# Tuning a nanobody against vibriobactin-specific isochorismatase

The target was vibriobactin-specific isochorismatase.

Target sequence: MARKVQAAGSLVSRDDCVLIVIDVQEKLMPVISGKKEVAENVIRLARFAGIAGIPVVITEQEKLGPTLPEVKKELAAVRPIPKVHFNCFSCKEFQDEISRIDRPTLILAGVEAHICVLQTALHGLGEYEVHVVSDAVSSRAPDNRKTALERMKQYGATITSTEMFIYEILRKAGTDEFRATLPLVK

Starting nanobody: EVQLLESGGGEVQPGGSLRLSCAASGFTLGKYVMSWYRQAPGKQREWVSVINRRGSTNYAESVKGRFTISRDNAKNTLYLQMSSLRAEDTAVYYCAKLKAFDDDGVIFYWGQGTLVTVKP

Co-folded model of the target and the binder:
């Protein structure tokens, strides 16, 4: 028990994960199916990461404008990583930051589920545990989101939700952290 | 060098059971996503099951409840326990390690396969 540094079961640990917010940008989000729910859940994930001490990485596809102000507000200290590639791991700055953070589990949120999220997940699965927050990812077309989630699951990604992820990290009720988190899950 | 060697295939009656093994060398199996695929004669290779680094598993709908993927990290071996076997399960079964995703798509390392024949 004293030497257990990695979870051997199905539950993720706060010390083992990094939240990756992919391309939640002003010029892209207006055309995303379920855009309000996605943005709200990204905000919930960002706030929770702050409470739980989980590092956050933000990416921005070039020419699609900045990350939504309401999301960036919750992540004011995090500088977005600009990219031209769909697969975030093809961006050297992203690779360097993920390596510096050195966490074995990637928590993916953002858009589009079938493009940047999918390609990043499939690449990440070669070396990382990958969790995809299904109510915090989407696409312009709902069927592309559905197909992307099915494909990521087939390749070994864990499909989760905002509330599932938050409660998985918390483990139990009655803590100060749990109480600070309650407004995010109501 | 990554190597995957499947074994445990054979002939079995409908409703029977088999356990396939995949001995891995050149890497630590438990640090990677591992999968089983199968290919029936004249068909494309199809996904059967996956186990990720944390031990979470998923299955093709056609095998859910009948097949169980597992691994033994001490022996560096992946398993597929098959039960309630049906004629449509007849195929060559392949162990697969996810290698990379690149411009050409998802890349796997493959074993050479082991034949499972479920007699009609």
């Amino acid at each position: 028990m004293a030497r257990k540094v990695q979870a051997a079961g199905s539950l993720v640990s706060r010390d083992d994960c990094v939240l990756i917010v992919i391309d939640v940008q002003e010029k892209l989000m207006p055309v995303i199916s379920g855009k309000k729910e996605v943005a709200e859940n990204v905000i919930r994930l960002a706030r929770f990461a702050g409470i739980a001490g989980i590092p956050v990485v933000i990416t921005e596809q070039e020419k699609l404008g900045p990350t939504l102000p309401e999301v960036k507000k919750e992540l004011a200290a995090v500088r977005p990583i600009p990219k031209v590639h769909f697969n975030c791991f093809s961006c050297k700055e992203f690779q360097d930051e993920i390596s510096r953070i050195d966490r074995p589990t990637l928590i993916l949120a953002g858009v589009e589920a079938h493009i940047c999220v999918l390609q990043t997940a499939l690449h990440g699965l070669g070396e990382y545990e990958v969790h995809v927050v299904s109510d915090a990812v989407s696409s312009r077309a709902p069927d592309n989101r559905k197909t992307a989630l099915e494909r990521m699951k087939q390749y070994g990604a864990t499909i989760t939700s905002t509330e599932m992820f938050i409660y998985e990290i918390l483990r139990k009720a009655g803590t100060d952290e749990f109480r600070a988190t309650l407004p995010l899950v109501k | 060098e990554v190597q995957l060697l499947e074994s445990g295939g054979g002939e079995v009656q409908p409703g029977g059971s088999l356990r396939l093994s995949c001995a891995a060398s050149g890497f630590t199996l438990g640090k990677y996503v591992m999968s089983w695929y199968r290919q029936a004669p004249g068909k494309q290779r199809e996904w059967v099951s996956v186990i990720n680094r944390r031990g979470s598993t998923n299955y093709a709908e056609s095998v859910k409840g009948r097949f169980t993927i597992s691994r033994d990290n001490a022996k560096n071996t992946l398993y597929l326990q098959m039960s309630s076997l049906r004629a449509e399960d007849t195929a060559v079964y392949y162990c697969a390690k996810l290698k990379a995703f690149d411009d050409d798509g998802v890349i796997f390392y493959w074993g050479q396969g082991t034949l499972v024949t479920v007699k009609p």

Every structure and binding effect here was predicted by computer, and none was measured.

## CDR2 and the middle of CDR3

Step 1 was R53N+N58Q+F101N (numbered sequentially along the chain). So here's the deal with this variant: it was predicted to bind far worse than the starting design, which remained the incumbent. In CDR2, R53 had hydrogen-bonded to the backbone of target E127 and rested against target Y128, while N58 lay against target K153. In CDR3, F101 had covered Q119, L122 and H123 on a target helix. Asparagine has neither arginine's reach nor phenylalanine's nonpolar face, so the swaps may have loosened both loops at once, but the variant could not be placed reliably enough to tell.

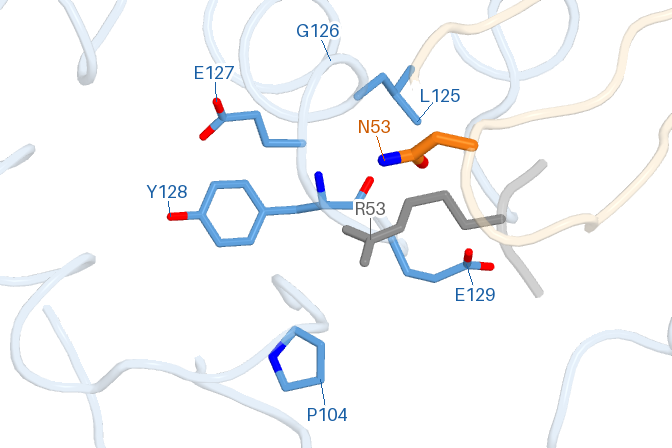
R53N beside target E127, Y128 and E129, with the old side chain in gray, the new one in orange and target residues in blue. In every panel, a dashed line is a polar contact in that particular model; the discussion ignores those that don't recur across predictions.

Step 2 was V33Y+R53A+V106W. Note that this set was expected to weaken the complex severely, and it was dropped. V33 in CDR1 had grazed target L125, Y155 and G156, and V106 in CDR3 had leaned on target Y155. No dependable pose emerged afterward. Two large aromatics may have crowded that patch, though trimming binder R53 to alanine could also have been responsible.

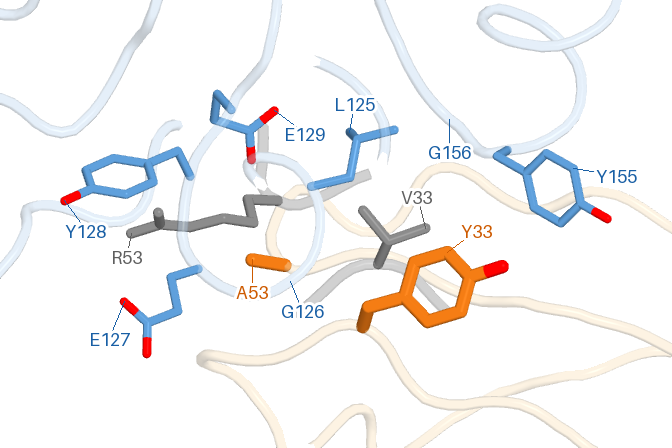
R53A and V33Y, with target L125, E127, Y128, Y155 and G156.

Step 3 was F101S alone. With it in place, the target was predicted to be engaged about as well as by the incumbent, which stayed. Serine had no lasting contact with the target helix, and the nanobody shifted. Binder R53 left target E127 and Y128 to hydrogen-bond with the backbone of target G126, and binder L98 came off target L125. Meanwhile, framework W47 reached target K153, and binder S56 formed a hydrogen bond with target E129. The new contacts presumably made up for the lost ring.

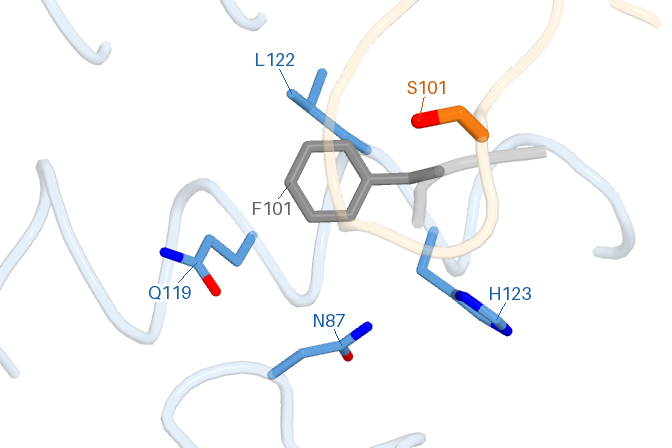
F101S, with target N87, Q119, L122 and H123.

## The aromatic side chains

Step 4 was Y32F+F108I. This variant came out far worse in predicted binding and was discarded. Y32 in CDR1 had only brushed target G126, whereas F108 in CDR3 had sat against target Y155. Trading a flat ring for a shorter, branched side chain looked like the likelier problem, since aromatic rings pack well together. Without a trustworthy pose, though, the loss of the binder's Y32 hydroxyl could not be ruled out.

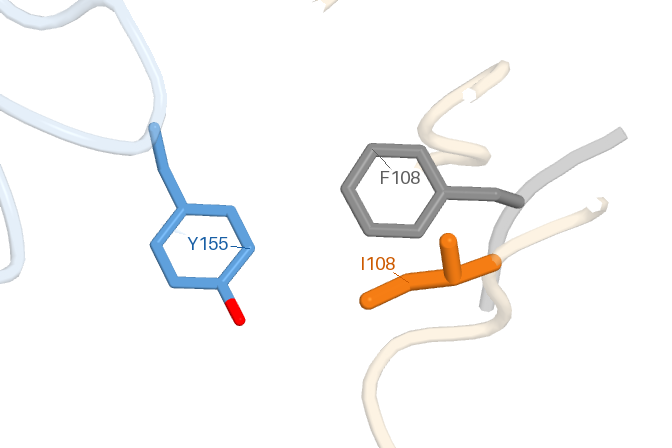
F108I next to target Y155.

Step 5 was N58Q+F101W. The pair was expected to weaken the complex, so the incumbent held. Binder Q58 still lay against target K153, and W101 still covered target Q119, L122 and H123. Hydrogen bonds even appeared from the W101 backbone to target H123 and from binder D103 to target S90. The contacts did not explain the decline, which showed that extra hydrogen bonds need not mean a better design.

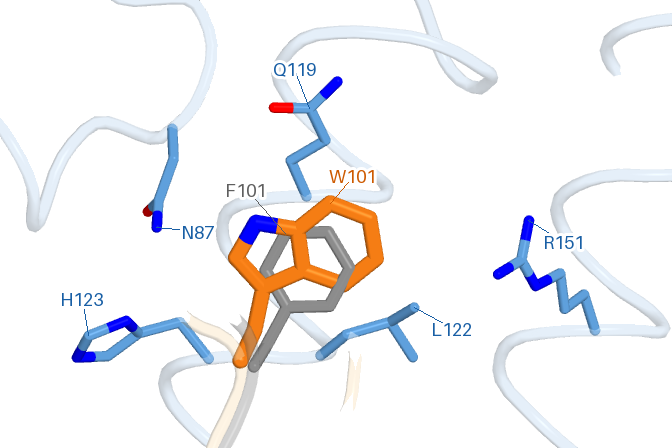
F101W among target N87, Q119, L122, H123 and R151.

## CDR3 along the target helix

Step 6 was K99L+A100G. With these CDR3 swaps in place, the target was modelled as better engaged, and the variant became the incumbent. Neither original residue had made steady contact. Now L99 skimmed target G126, and G100 lightly touched target L122, H123 and G126. Over in CDR2, R54 gained a salt bridge with target E168. Glycine may have let the loop settle closer to the helix, and leucine removed a charge beside it, but neither swap was tested alone.

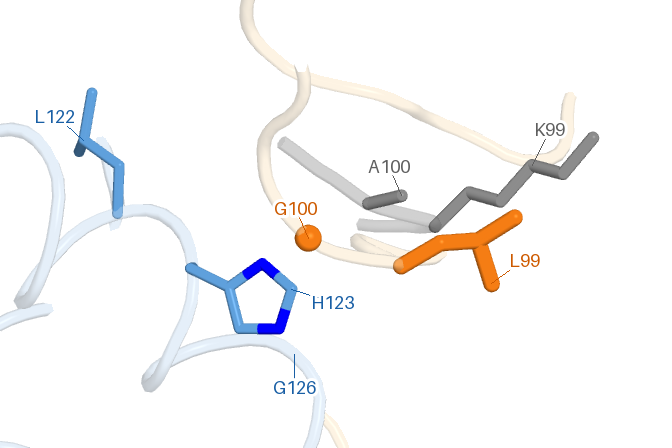
K99L and A100G, with target L122, H123 and G126.

Step 7 was F101Y. The deal here was that predicted binding stayed about the same, and the swap was not kept. Like phenylalanine in the new incumbent, tyrosine rested on target Q119, L122 and H123 and hydrogen-bonded to that histidine through its backbone. The added hydroxyl apparently found nothing useful to do.

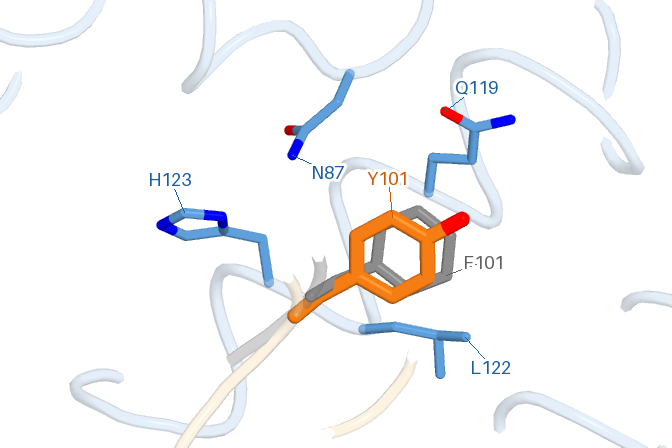
F101Y facing target N87, Q119, L122 and H123.

## CDR1 and the flanks of CDR3

Step 8 was T28I. Note that it was expected to leave the complex essentially unchanged, so threonine stayed. Neither side chain at this CDR1 position held a steady contact with the target, and the extra nonpolar surface probably had nothing to bury itself against.

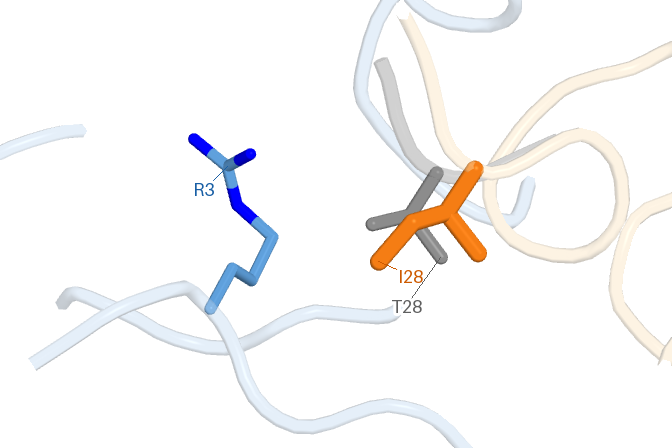
T28I, shown with target R3.

Step 9 was L99G+V106P. With both in place, the target was predicted to be engaged less well than by the incumbent, and the pair was dropped. G99 lost leucine's light touch on target G126, while P106 kept valine's contact with target Y155. Elsewhere, binder F101 lost its packing against target Q119 and its backbone hydrogen bond to target H123. Binder R54 exchanged its salt bridge with target E168 for a hydrogen bond to the backbone of target L11, and binder V50 picked up target G156. Glycine loosens a backbone and proline restricts it, so either could have reshaped CDR3.

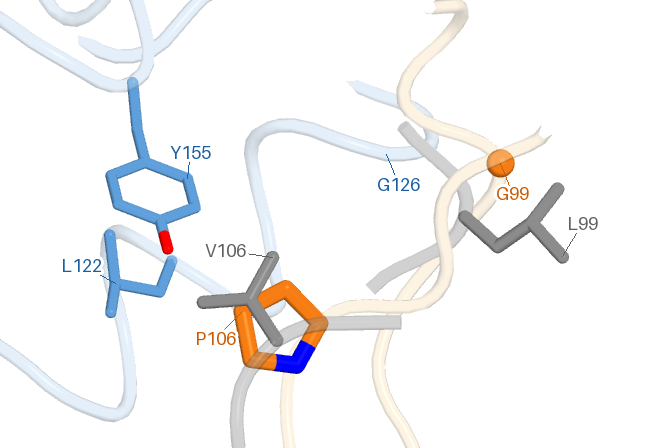
L99G and V106P, with target L122, G126 and Y155.

## The CDR2 arginines and binder position 101

Step 10 was R54S+F101D+V106I. This variant was predicted to bind far worse, had no reliable pose and was set aside. In the incumbent, R54 had hydrogen-bonded to target Q6 and the backbone of target S10, lain against target L11, E129 and H131, and paired with target E168. Serine is too short to span that network. Aspartate also brought a charge to where F101 had covered target L122, and isoleucine added bulk where V106 had met target Y155. The first two swaps were the more drastic, but the blame could not be divided.

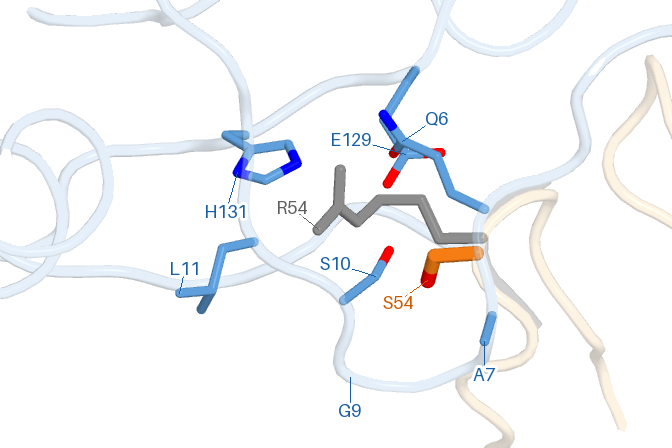
R54S laid onto the earlier design's pose, with target Q6, S10, L11, E129 and H131.

Step 11 was K31E+R53Y+F101Y. These swaps were expected to weaken the complex, and none was carried forward. E31 in CDR1 reached target V5, where lysine had made no steady contact. Y53 gave up arginine's hydrogen bond to the backbone of target E127, bonding instead to target R3 and the backbones of target L125 and Y128, and packing against those residues and E129. Y101 stayed on the helix but lost the backbone hydrogen bond to target H123. Since F101Y alone had been neutral, suspicion fell on the other swaps or the combination, although the contacts offered no clear cause.

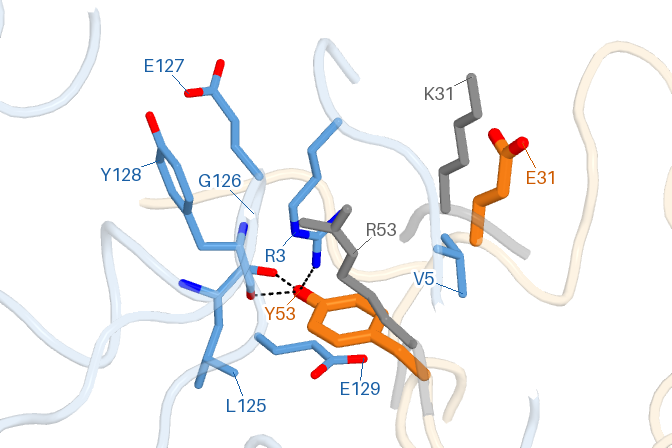
R53Y and K31E, with target R3, V5, L125, E127, Y128 and E129.

Step 12 was F101L. With leucine in place, the target was computed to be better engaged, and this became the incumbent. L101 kept the packing against target Q119, L122 and H123 and the backbone hydrogen bond to that histidine, and it also reached target N87. As a lone swap, it earned the credit. The position evidently did not need a ring, as the serine variant had suggested, and leucine may have fitted the helix more comfortably while preserving the packing that serine gave up.

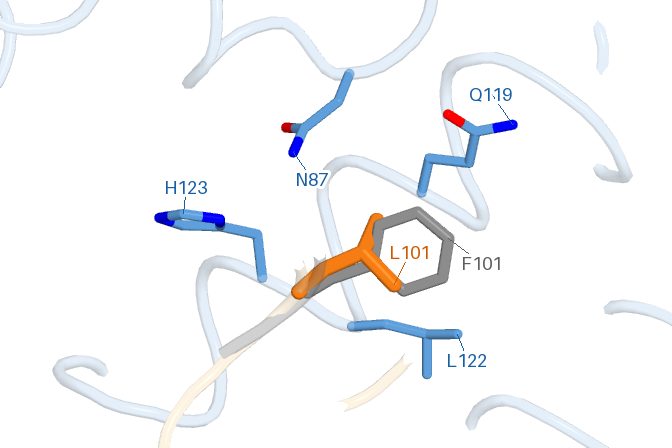
F101L among target N87, Q119, L122 and H123.

## Around target Y155 to T158

Step 13 was N52H+G100S. Here's the deal with this pair: predicted binding was far worse, and the incumbent stood. N52 in CDR2 had nestled against target G156 and hydrogen-bonded to its backbone, while binder G100 had skimmed target L122, H123 and G126. The variant had no convincing pose. Histidine's ring may have spoiled a close polar fit, or serine may have taken up room that glycine had left beside the helix.

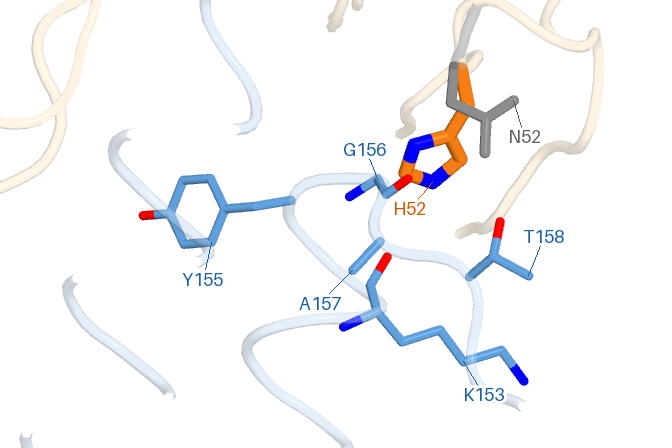
N52H laid onto the earlier design's pose, with target K153, Y155, G156, A157 and T158.

Step 14 was G30A+F108L. Note that this pair was expected to weaken the complex greatly, and it was rejected. G30 in CDR1 had only grazed target V5, and binder F108 had rested on target Y155. No new contacts could be assigned with confidence. As in step 4, an aliphatic replacement for F108 came with a large drop, which suggested that the ring mattered. Both steps also changed CDR1, however, so the case was circumstantial.

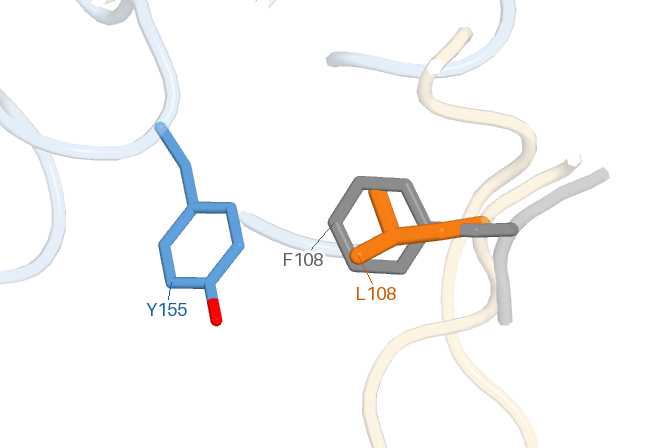
F108L next to target Y155.

Step 15 was S56T+D104S+I107Q. With these in place, the target was predicted to be engaged better than by the incumbent, and all three were kept. T56 in CDR2 just reached target T158, where serine had made no lasting contact. Binder positions 104 and 107 in CDR3 had no steady contact before or after. The contacts explained little of the gain, which might have come from threonine's extra methyl group or from changes in CDR3's charge and shape.

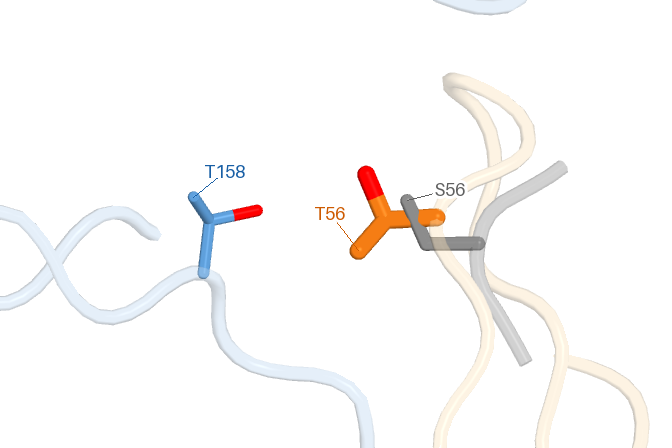
S56T beside target T158.

## The whole interface

The best design overall was the one from step 15, which carried S56T+K99L+A100G+F101L+D104S+I107Q. It was predicted to bind far better than the starting nanobody, and its interface was modelled with confidence.

Final nanobody: EVQLLESGGGEVQPGGSLRLSCAASGFTLGKYVMSWYRQAPGKQREWVSVINRRGTTNYAESVKGRFTISRDNAKNTLYLQMSSLRAEDTAVYYCAKLLGLDDSGVQFYWGQGTLVTVKP

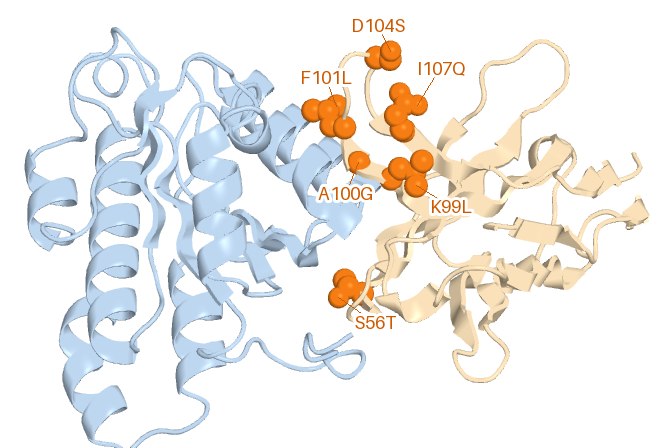
The whole final complex, with the target in pale blue, the binder in pale orange and the side chains that differ from the start as orange spheres.

In CDR3, the predictions favored nonpolar side chains of moderate size along the target helix: L98 against target L125, L101 against target Q119, L122 and H123, and V106 against target L122 and Y155. Leucine at 101 had the cleanest support, while L99 and G100 were favored as a pair. An aromatic ring at binder position 108, facing target Y155, looked worth keeping.

In CDR2, they favored polar residues able to hydrogen-bond to the target's backbone: a compact asparagine at 52 for target G156, and long arginines at 53 for target E127 and at 54 for target G9 to L11. Both arginines also lay against target E129, while the salt bridge to target E168 was absent from the final model. Binder N58 and W47 covered target K153 and Q154, respectively, and the binder's T56, S104 and Q107 were supported only as a group.

The predictions went against designs that replaced binder N52, R53, R54 or F108, put large aromatics at 33 and 106, combined glycine at 99 with proline at 106, or carried asparagine, aspartate or tryptophan at 101. All of those warnings came from combined swaps, so they applied most firmly to the combinations tried.